# Redesigning an antibody against a transthyretin-like protein

The target, a transthyretin-like family protein from Spiruromorpha: MRKQSFEIHGQFMCGEKPLHRAAIELWDDERSLLKSIIYILMQRRGPNDAYLARTNTNEYGEFTINATYQSETKVNPYIYVYHRCDADELPISKSRPKFKLWRTFVVKIPEKYVYDGDQALQQFDLGVYNLQFQFAVNFFFLSNNVKLI

The starting antibody Fv, numbered sequentially along each chain: VH: DVQLQESGPSLVKPSQTLSLTCSVTGDSITSDSWSWIRKFPGNRLEYMGYVFTEERTHYNPSLKSRISITRDTSKNQYYLDLNSVTTEDTATYYCANLDKGYWGQGTLVTVSA VL: DIVLTQSPATLSVTPGNSVSLSCRASQSIDEYLHWYQQKSHESPRLLIKYADELESGIPSRFRGRGRGTRFRLSINSVETEDFGMYFCQQAYGLTRTFGGGTKLEIK

Predicted structure:
């Protein structure tokens, strides 16, 4: 069993406005390489992936998330992001009107930012992203939780 | 229990650099954004900027040519440097975490010849 | 910059009476308006976040309301410890701005 650590920083915007209360989940992809590629291309969590940590963006749209995790092999971390940038235009369920659609996407963490031991020696800085961007195929999550903290 | 404490000179001459330190106890500065705010005579508050990481800072546009906010995570401290001060920079300076509502006690800095 | 205009500049009140302080924003800031109290020689104390969310440890006689451009802080049955300065602060953009303050003083 290898103890491995990693830390990610980033900032999300919606246009020029900081994107407050976007949700970020940190997961380990415990699948084979081929299955990992398929789920990443589909912008989805795998059904057996390990949940590691969660945070939200602050009033500046910033977040920090980290974990130390033990596995027999090198971990393959990714973040799963939920947000409501430009989401008010999305349809509302008639049967569950308190639930709203959240836009979602997945970002793989580069292997070089995964470190042996209790401490990440270098953090992965995701940078600044304007989450108004669109994928060719978009994914959504239905939730009634307007504030995820 | 989280505490912020400002330290530095109380008197600075015009054209010099004003340098202040904020010491943070009870929380790590690596996981959040940490700000400097100043209060002028007459009770006007001005946001100066914040530091999130060494490469991710934000400065009030009114100060951007003169201000630098940095941090030292090993000491759990962050710093204000304000260049080329004038008497109009005389104010009480606060370090703060605006998102969590933590403020230091404030330190009066007077700029005079 | 988003300008916050507080009124009145000074409000005189007899303890036991209720008051309402106003903060107006130059553009819509949704709910991203916070209220602070500052007494002489003290640092600001956060009272309310997001227009109406009372911070832990703040007495229930304080109440915030508003959204968009118009916000109010109400103090029901003012107590002697409530006198001092009150500031609003917007958290809508990256550059925070503060109102000019309202001084609450004993009548």
């Amino acid at each position: 069993m290898r103890k491995q650590s990693f830390e990610i920083h980033g900032q999300f915007m919606c246009g020029e406005k900081p994107l407050h209360r976007a949700a970020i989940e940190l997961w380990d992809d415990e699948r084979s390489l081929l299955k990992s590629i398929i789920y990443i291309l589909m912008q989805r969590r795998g059904p057996n992936d390990a949940y590691l940590a969660r945070t939200n963006t602050n009033e500046y749209g910033e977040f920090t998330i980290n974990a130390t995790y033990q596995s027999e092999t090198k971990v393959n971390p990714y973040i799963y992001v939920y947000h409501r940038c430009d989401a008010d235009e999305l349809p509302i369920s008639k049967s569950r009107p308190k639930f709203k659609l959240w836009r979602t996407f997945v970002v793989k963490i580069p292997e070089k930012y995964v470190y042996d031991g209790d401490q990440a020696l270098q953090q992965f800085d995701l940078g600044v992203y304007n989450l108004q961007f669109q994928f060719a195929v978009n994914f959504f999550f239905l939730s009634n939780n307007v504030k995820l903290i | 229990d989280v505490q912020l404490q400002e330290s530095g000179p109380s008197l600075v001459k015009p054209s010099q650099t004003l340098s202040l330190t904020c010491s943070v106890t009870g929380d790590s500065i690596t996981s959040d954004s940490w700000s400097w705010i100043r209060k002028f005579p007459g009770n006007r508050l001005e946001y100066m900027g914040y530091v999130f990481t060494e490469e991710r800072t934000h400065y009030n546009p009114s100060l951007k040519s003169r201000i630098s906010i940095t941090r030292d995570t090993s000491k759990n401290q962050y710093y204000l440097d304000l260049n080329s001060v004038t008497t109009e920079d005389t104010a009480t300076y606060y370090c703060a975490n605006l998102d969590k509502g933590y403020w230091g006690q404030g330190t009066l800095v007077t700029v005079s010849a | 910059d988003i300008v916050l205009t507080q009124s009145p500049a000074t409000l005189s009140v007899t303890p036991g009476n209720s008051v309402s302080l106003s903060c107006r924003a130059s553009q819509s800031i949704d709910e991203y308006l916070h209220w602070y109290q500052q007494k002489s020689h003290e640092s600001p104390r956060l009272l309310i976040k997001y227009a109406d969310e009372l911070e832990s440890g703040i007495p229930s006689r304080f109440r915030g309301r508003g959204r968009g451009t118009r916000f109010r802080l109400s103090i029901n049955s003012v107590e002697t410890e409530d006198f001092g300065m009150y500031f609003c602060q917007q958290a809508y953009g990256l550059t925070r701005t503060f109102g000019g303050g309202t001084k609450l003083e004993i009548k």

Every structure and binding outcome here is computed, and none is measured.

## Trial 1

What is the binding outcome of changing heavy-chain Phe52 to Leu?

A large predicted reduction. The ring rests against target Glu62 and Phe63, and with leucine no reliable complex emerges. A smaller, branched side chain probably covers this strand less well.

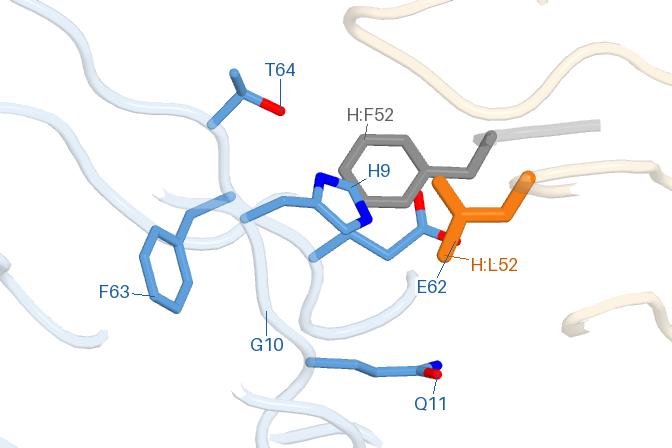
Heavy-chain Phe52 to Leu near target Glu62 and Phe63, with the old side chain gray, the new orange and target residues blue. In every panel, a dashed line is a polar contact in that particular model; only those that persist from model to model count as bonds in the text.

## Trial 2

After changing heavy-chain Tyr50 to Arg and light-chain Asp30 to Tyr, how well does the antibody bind?

Probably far less well, and its placement becomes uncertain. The original tyrosine lies against target Tyr60 and hydrogen-bonds to target Glu62, while the aspartate forms a salt bridge with target Lys17. Losing either could be responsible.

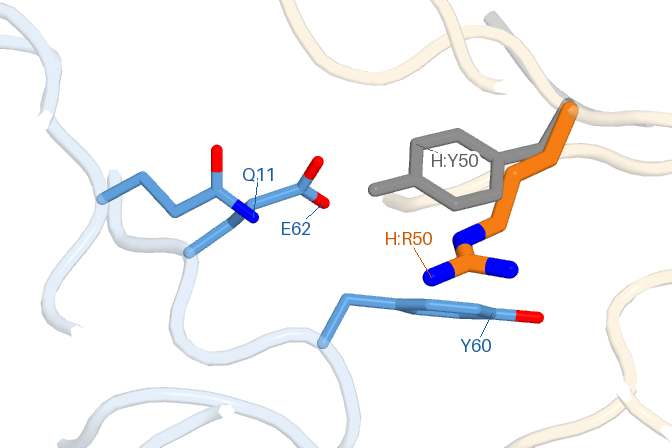
Heavy-chain Tyr50 to Arg, overlaid on the earlier pose near target Tyr60 and Glu62.

## Trial 3

Would heavy-chain Leu98 to Phe, with light-chain Lys49 to Pro, Tyr92 to Phe and Arg96 to Met, be worth keeping?

Not especially; predicted binding barely changes, so the starting design stays. Light-chain positions 49 and 96 lose their salt bridges to target Glu59, though Met96 still meets target Tyr60, and Phe92 target Lys17. Heavy-chain Phe98 only grazes the surface. New hydrogen bonds to target Tyr60 and His20 may compensate, as may relief of the repulsion between heavy-chain Asp99 and target Glu59.

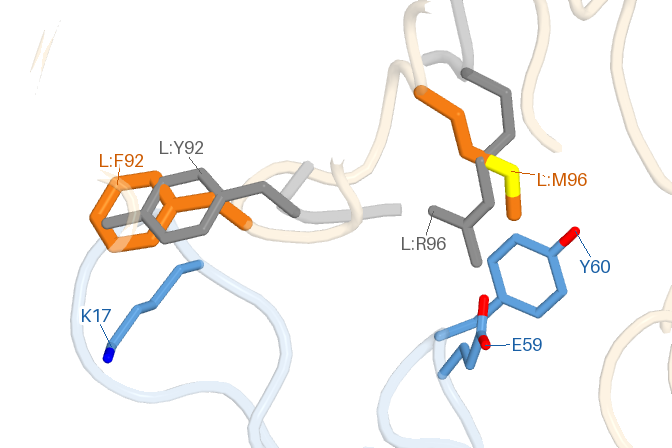
Light-chain Arg96 to Met and Tyr92 to Phe near target Lys17, Glu59 and Tyr60.

## Trial 4

Does changing heavy-chain Ser33 to Ala, Tyr50 to Asn, Phe52 to Leu and Arg56 to Tyr make binding less effective?

Yes, far less effective in the prediction, which finds no convincing placement. The first three original residues all contact target Glu62, and the arginine pairs with target Asp125. Leu52, already damaging alone, may be explanation enough.

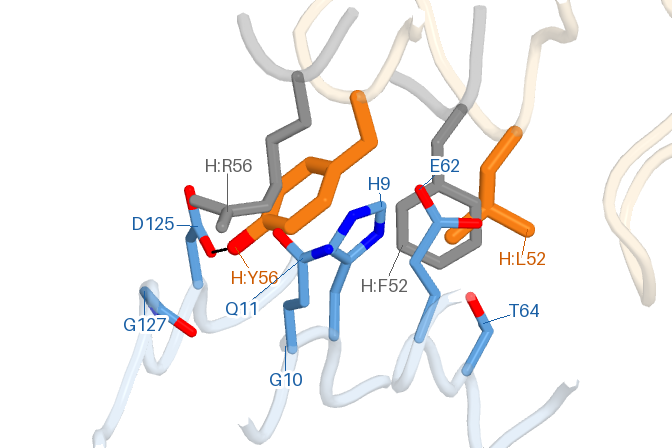
Heavy-chain Arg56 to Tyr and Phe52 to Leu near target Glu62 and Asp125.

## Trial 5

What happens to binding with heavy-chain Tyr50 to Gln and light-chain Arg96 to Lys?

A steep predicted drop, with no dependable pose. Lysine keeps the charge facing target Glu59, whereas glutamine removes the ring against target Tyr60 and Glu62. Since trial 3 tolerates losing this arginine, the tyrosine is the likelier cause.

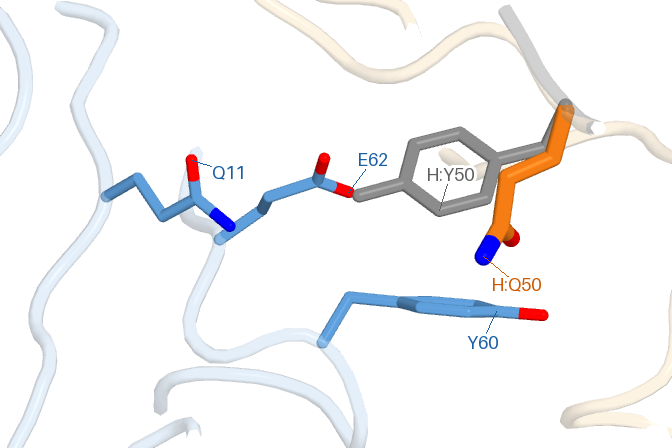
Heavy-chain Tyr50 to Gln, overlaid on the earlier pose near target Tyr60 and Glu62.

## Trial 6

After heavy-chain Tyr50 to Phe, Phe52 to Arg and Arg56 to His, plus light-chain Gly93 to Trp, how well does the antibody bind?

Probably much less well; the modelled complex is unreliable. The changes remove the groups that bond to target Glu62 and Asp125, replace the ring beside target Phe63 and add bulk near target Pro18. Their effects cannot be separated.

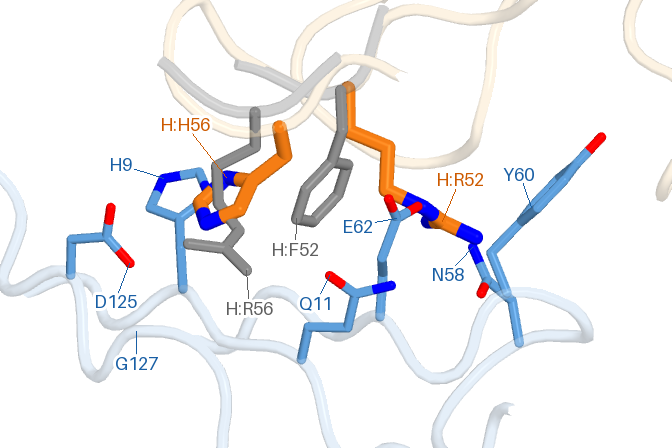
Heavy-chain Phe52 to Arg and Arg56 to His, overlaid on the earlier pose near target Glu62 and Asp125.

## Trial 7

Would heavy-chain Phe52 to Lys and light-chain Tyr92 to Asp be worth adopting?

No, predicted binding declines sharply. The new charges look complementary to target Glu62 and Lys17, yet no credible complex forms. Charge matching apparently cannot replace the lost aromatic packing.

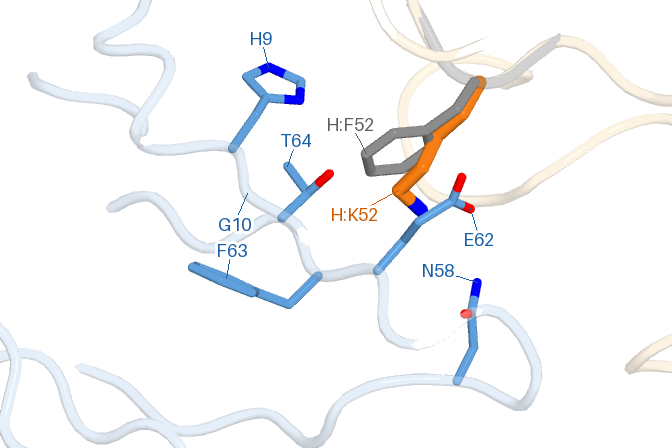
Heavy-chain Phe52 to Lys, overlaid on the earlier pose near target Glu62 and Phe63.

## Trial 8

Do light-chain Asp30 to Glu and Tyr50 to Gly make binding less effective?

No; it is predicted to be about equally effective, and the starting design remains the running best. Glutamate preserves the salt bridge to target Lys17. Glycine gives up packing and hydrogen bonds with target His20 and Glu59, perhaps offset by a new bond from heavy-chain Asp99 to the latter's backbone.

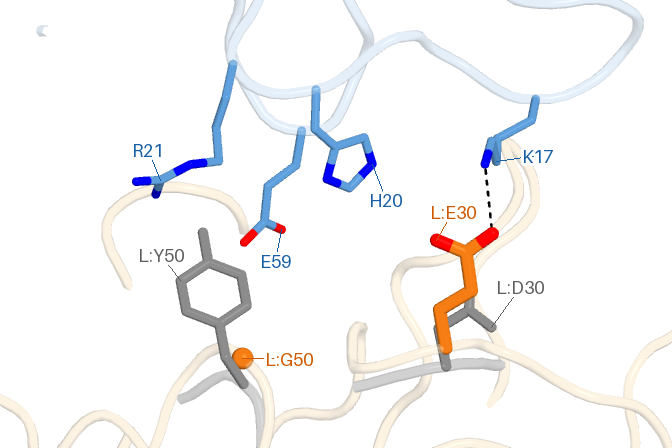
Light-chain Tyr50 to Gly and Asp30 to Glu near target Lys17, His20 and Glu59.

## Trial 9

What is the binding outcome of heavy-chain Asp99 to Gln?

A predicted improvement, which becomes the running best. Aspartate holds a negative charge close to target Glu59. Neutral, longer glutamine hydrogen-bonds to that residue's backbone and reaches target Asn58, plausibly turning repulsion into useful contact.

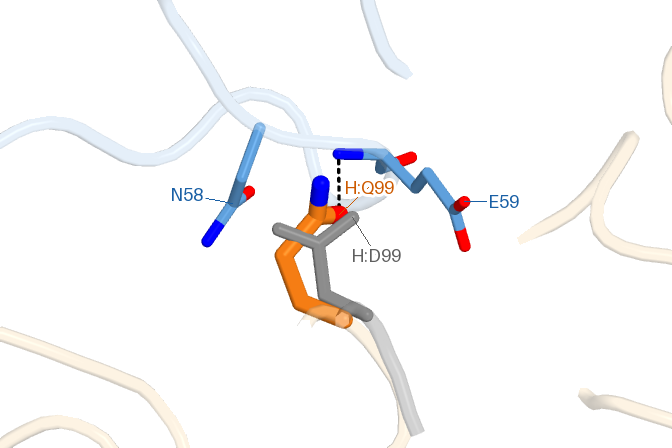
Heavy-chain Asp99 to Gln near target Asn58 and Glu59.

## Trial 10

After heavy-chain Ser35 to Asn and light-chain Tyr32 to Pro, how well does the antibody bind?

Probably far less well than the running best, with no trustworthy pose. The serine only brushes target Tyr60, but the tyrosine packs against and hydrogen-bonds to target His20. Proline removes that ring and may distort the loop, although neither change is tested alone.

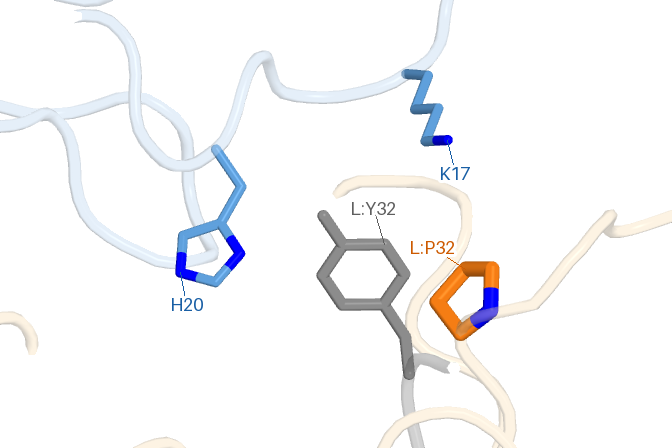
Light-chain Tyr32 to Pro near target Lys17 and His20.

## Trial 11

Would heavy-chain Ser35 to Asp and light-chain Tyr92 to Arg be worth keeping?

Yes, predicted binding improves, and both carry forward. Heavy-chain Asp35 and Tyr47 now hydrogen-bond to target Tyr60, and light-chain Glu31 pairs with target Arg21. The new arginine lies against target Lys17 just as tyrosine does, so the added polar contacts seem the likelier explanation.

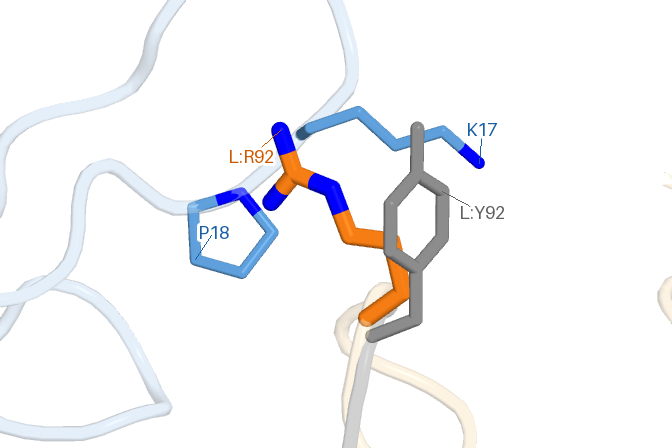
Light-chain Tyr92 to Arg near target Lys17 and Pro18.

## Trial 12

Do heavy-chain Asp35 to Leu and Phe52 to Asn make binding less effective?

Yes, predicted binding weakens, so neither is kept. Leucine cannot hydrogen-bond to target Tyr60, and heavy-chain Tyr47 loses its bond too. Asparagine bonds to target Glu62, but heavy-chain Tyr50 lets go of that residue, apparently a poor exchange overall.

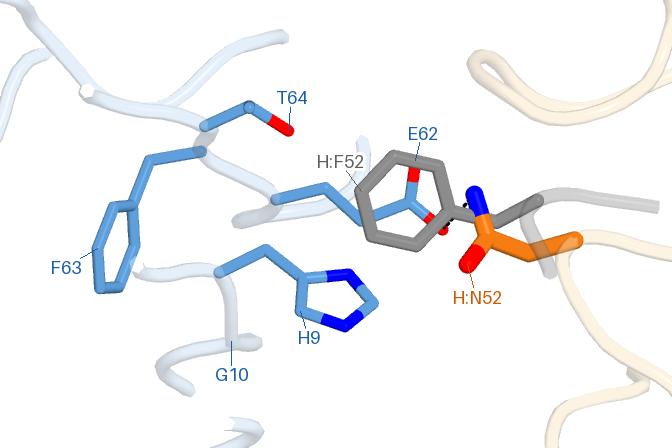
Heavy-chain Phe52 to Asn near target His9 and Glu62.

## Trial 13

What happens to binding with light-chain Asp30 to Glu and Tyr50 to Trp?

A predicted improvement, and a new running best. The longer glutamate restores a salt bridge to target Lys17 that aspartate no longer holds. Tryptophan covers target His20 and Glu59 without tyrosine's hydrogen bonds. Glu30 brings no gain alongside glycine in trial 8, hinting that the broad ring helps, but the background differs and heavy-chain contacts also shift.

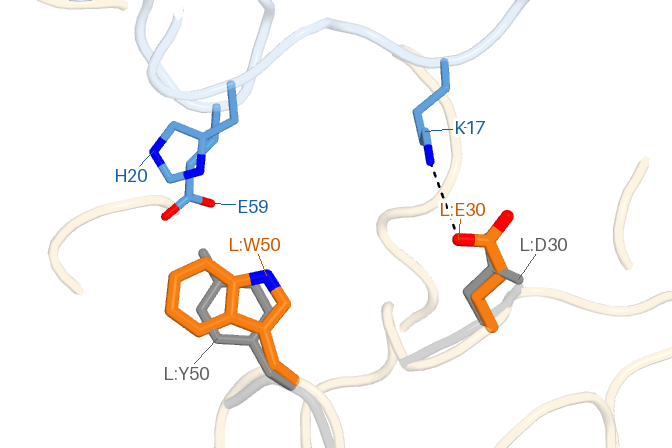
Light-chain Tyr50 to Trp and Asp30 to Glu near target Lys17, His20 and Glu59, with the old binder overlaid on the new pose.

## Trial 14

After heavy-chain Gln99 to Ala and light-chain Trp50 to Tyr, how well does the antibody bind?

Probably less well, so the running best stands. Alanine loses glutamine's contacts with target Asn58, Glu59 and Tyr60, and the bridge to target Lys17 also disappears. The restored tyrosine and other light-chain residues gain hydrogen bonds to target Glu59 and His20, seemingly too little to compensate.

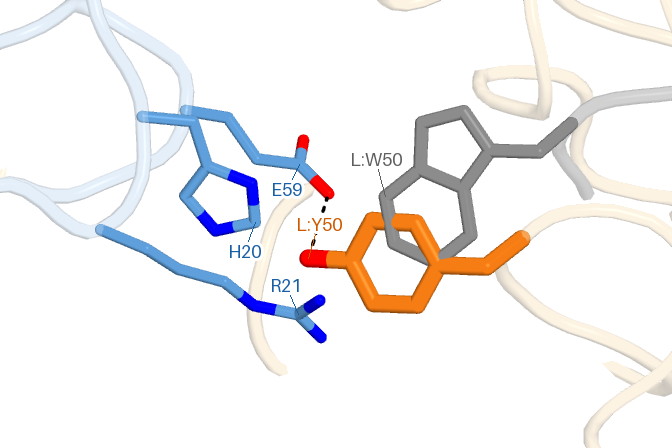
Light-chain Trp50 to Tyr near target His20 and Glu59.

## Trial 15

Would heavy-chain Ser33 to Ala and Leu98 to Glu, with light-chain Arg92 to Tyr and Gly93 to Arg, be worth keeping?

Yes, predicted binding improves, and all are kept. Light-chain Arg93 forms a salt bridge with target Glu16, which glycine scarcely reaches, and light-chain Arg96 regains its bridge to target Glu59. These may drive the gain, though no change is isolated. Light-chain Tyr92 maintains contact with target Lys17. Heavy-chain Ala33 loses a hydrogen bond to target Asn58 but stays against target Tyr60, which heavy-chain Glu98, like leucine, hardly meets.

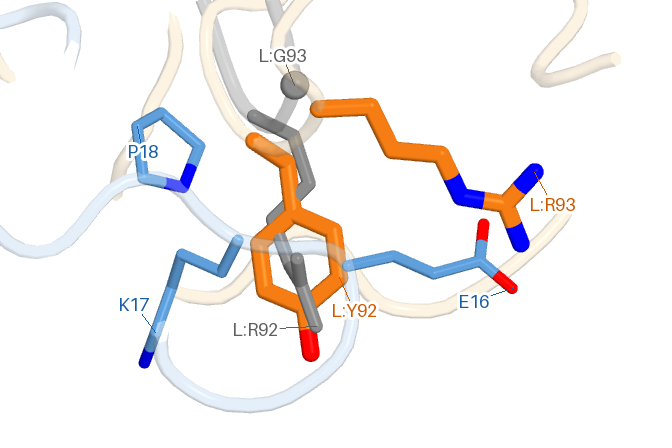
Light-chain Arg92 to Tyr and Gly93 to Arg near target Glu16, Lys17 and Pro18.

## What this target wants

Trial 15 gives the best design overall, with a confidently modelled interface and far better predicted binding than the start: VH: DVQLQESGPSLVKPSQTLSLTCSVTGDSITSDAWDWIRKFPGNRLEYMGYVFTEERTHYNPSLKSRISITRDTSKNQYYLDLNSVTTEDTATYYCANEQKGYWGQGTLVTVSA VL: DIVLTQSPATLSVTPGNSVSLSCRASQSIEEYLHWYQQKSHESPRLLIKWADELESGIPSRFRGRGRGTRFRLSINSVETEDFGMYFCQQAYRLTRTFGGGTKLEIK

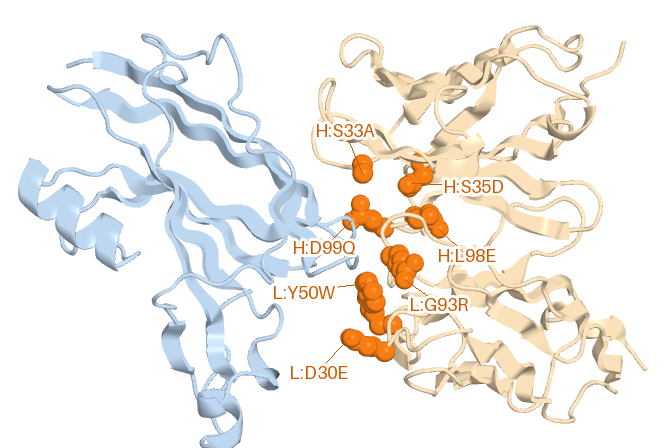
The final complex, with the target pale blue, the binder pale orange and side chains that differ from the start as orange spheres.

On the heavy chain, the predictions favor aromatic Tyr50 and Phe52 around target Glu62, with Arg56 pairing with target Glu62 and Asp125. They also favor hydrogen-bonding Asp35 and Tyr47 at target Tyr60, and neutral, polar Gln99 at the backbone of target Glu59, the only improvement shown in isolation.

On the light chain, they favor long, complementary charges: Glu30 for target Lys17 and Arg93 for target Glu16. Tyr32 and Trp50 supply aromatic packing, though position 50 can tolerate losing its ring. Lys49 and Arg96 pair with target Glu59 but appear replaceable.

The predictions argue against replacing heavy-chain Tyr50 or Phe52, since every variant doing so fares worse. They also disfavor aspartate at heavy-chain 99 and, on evidence from combined changes, alanine there, leucine or asparagine at heavy-chain 35 and proline at light-chain 32.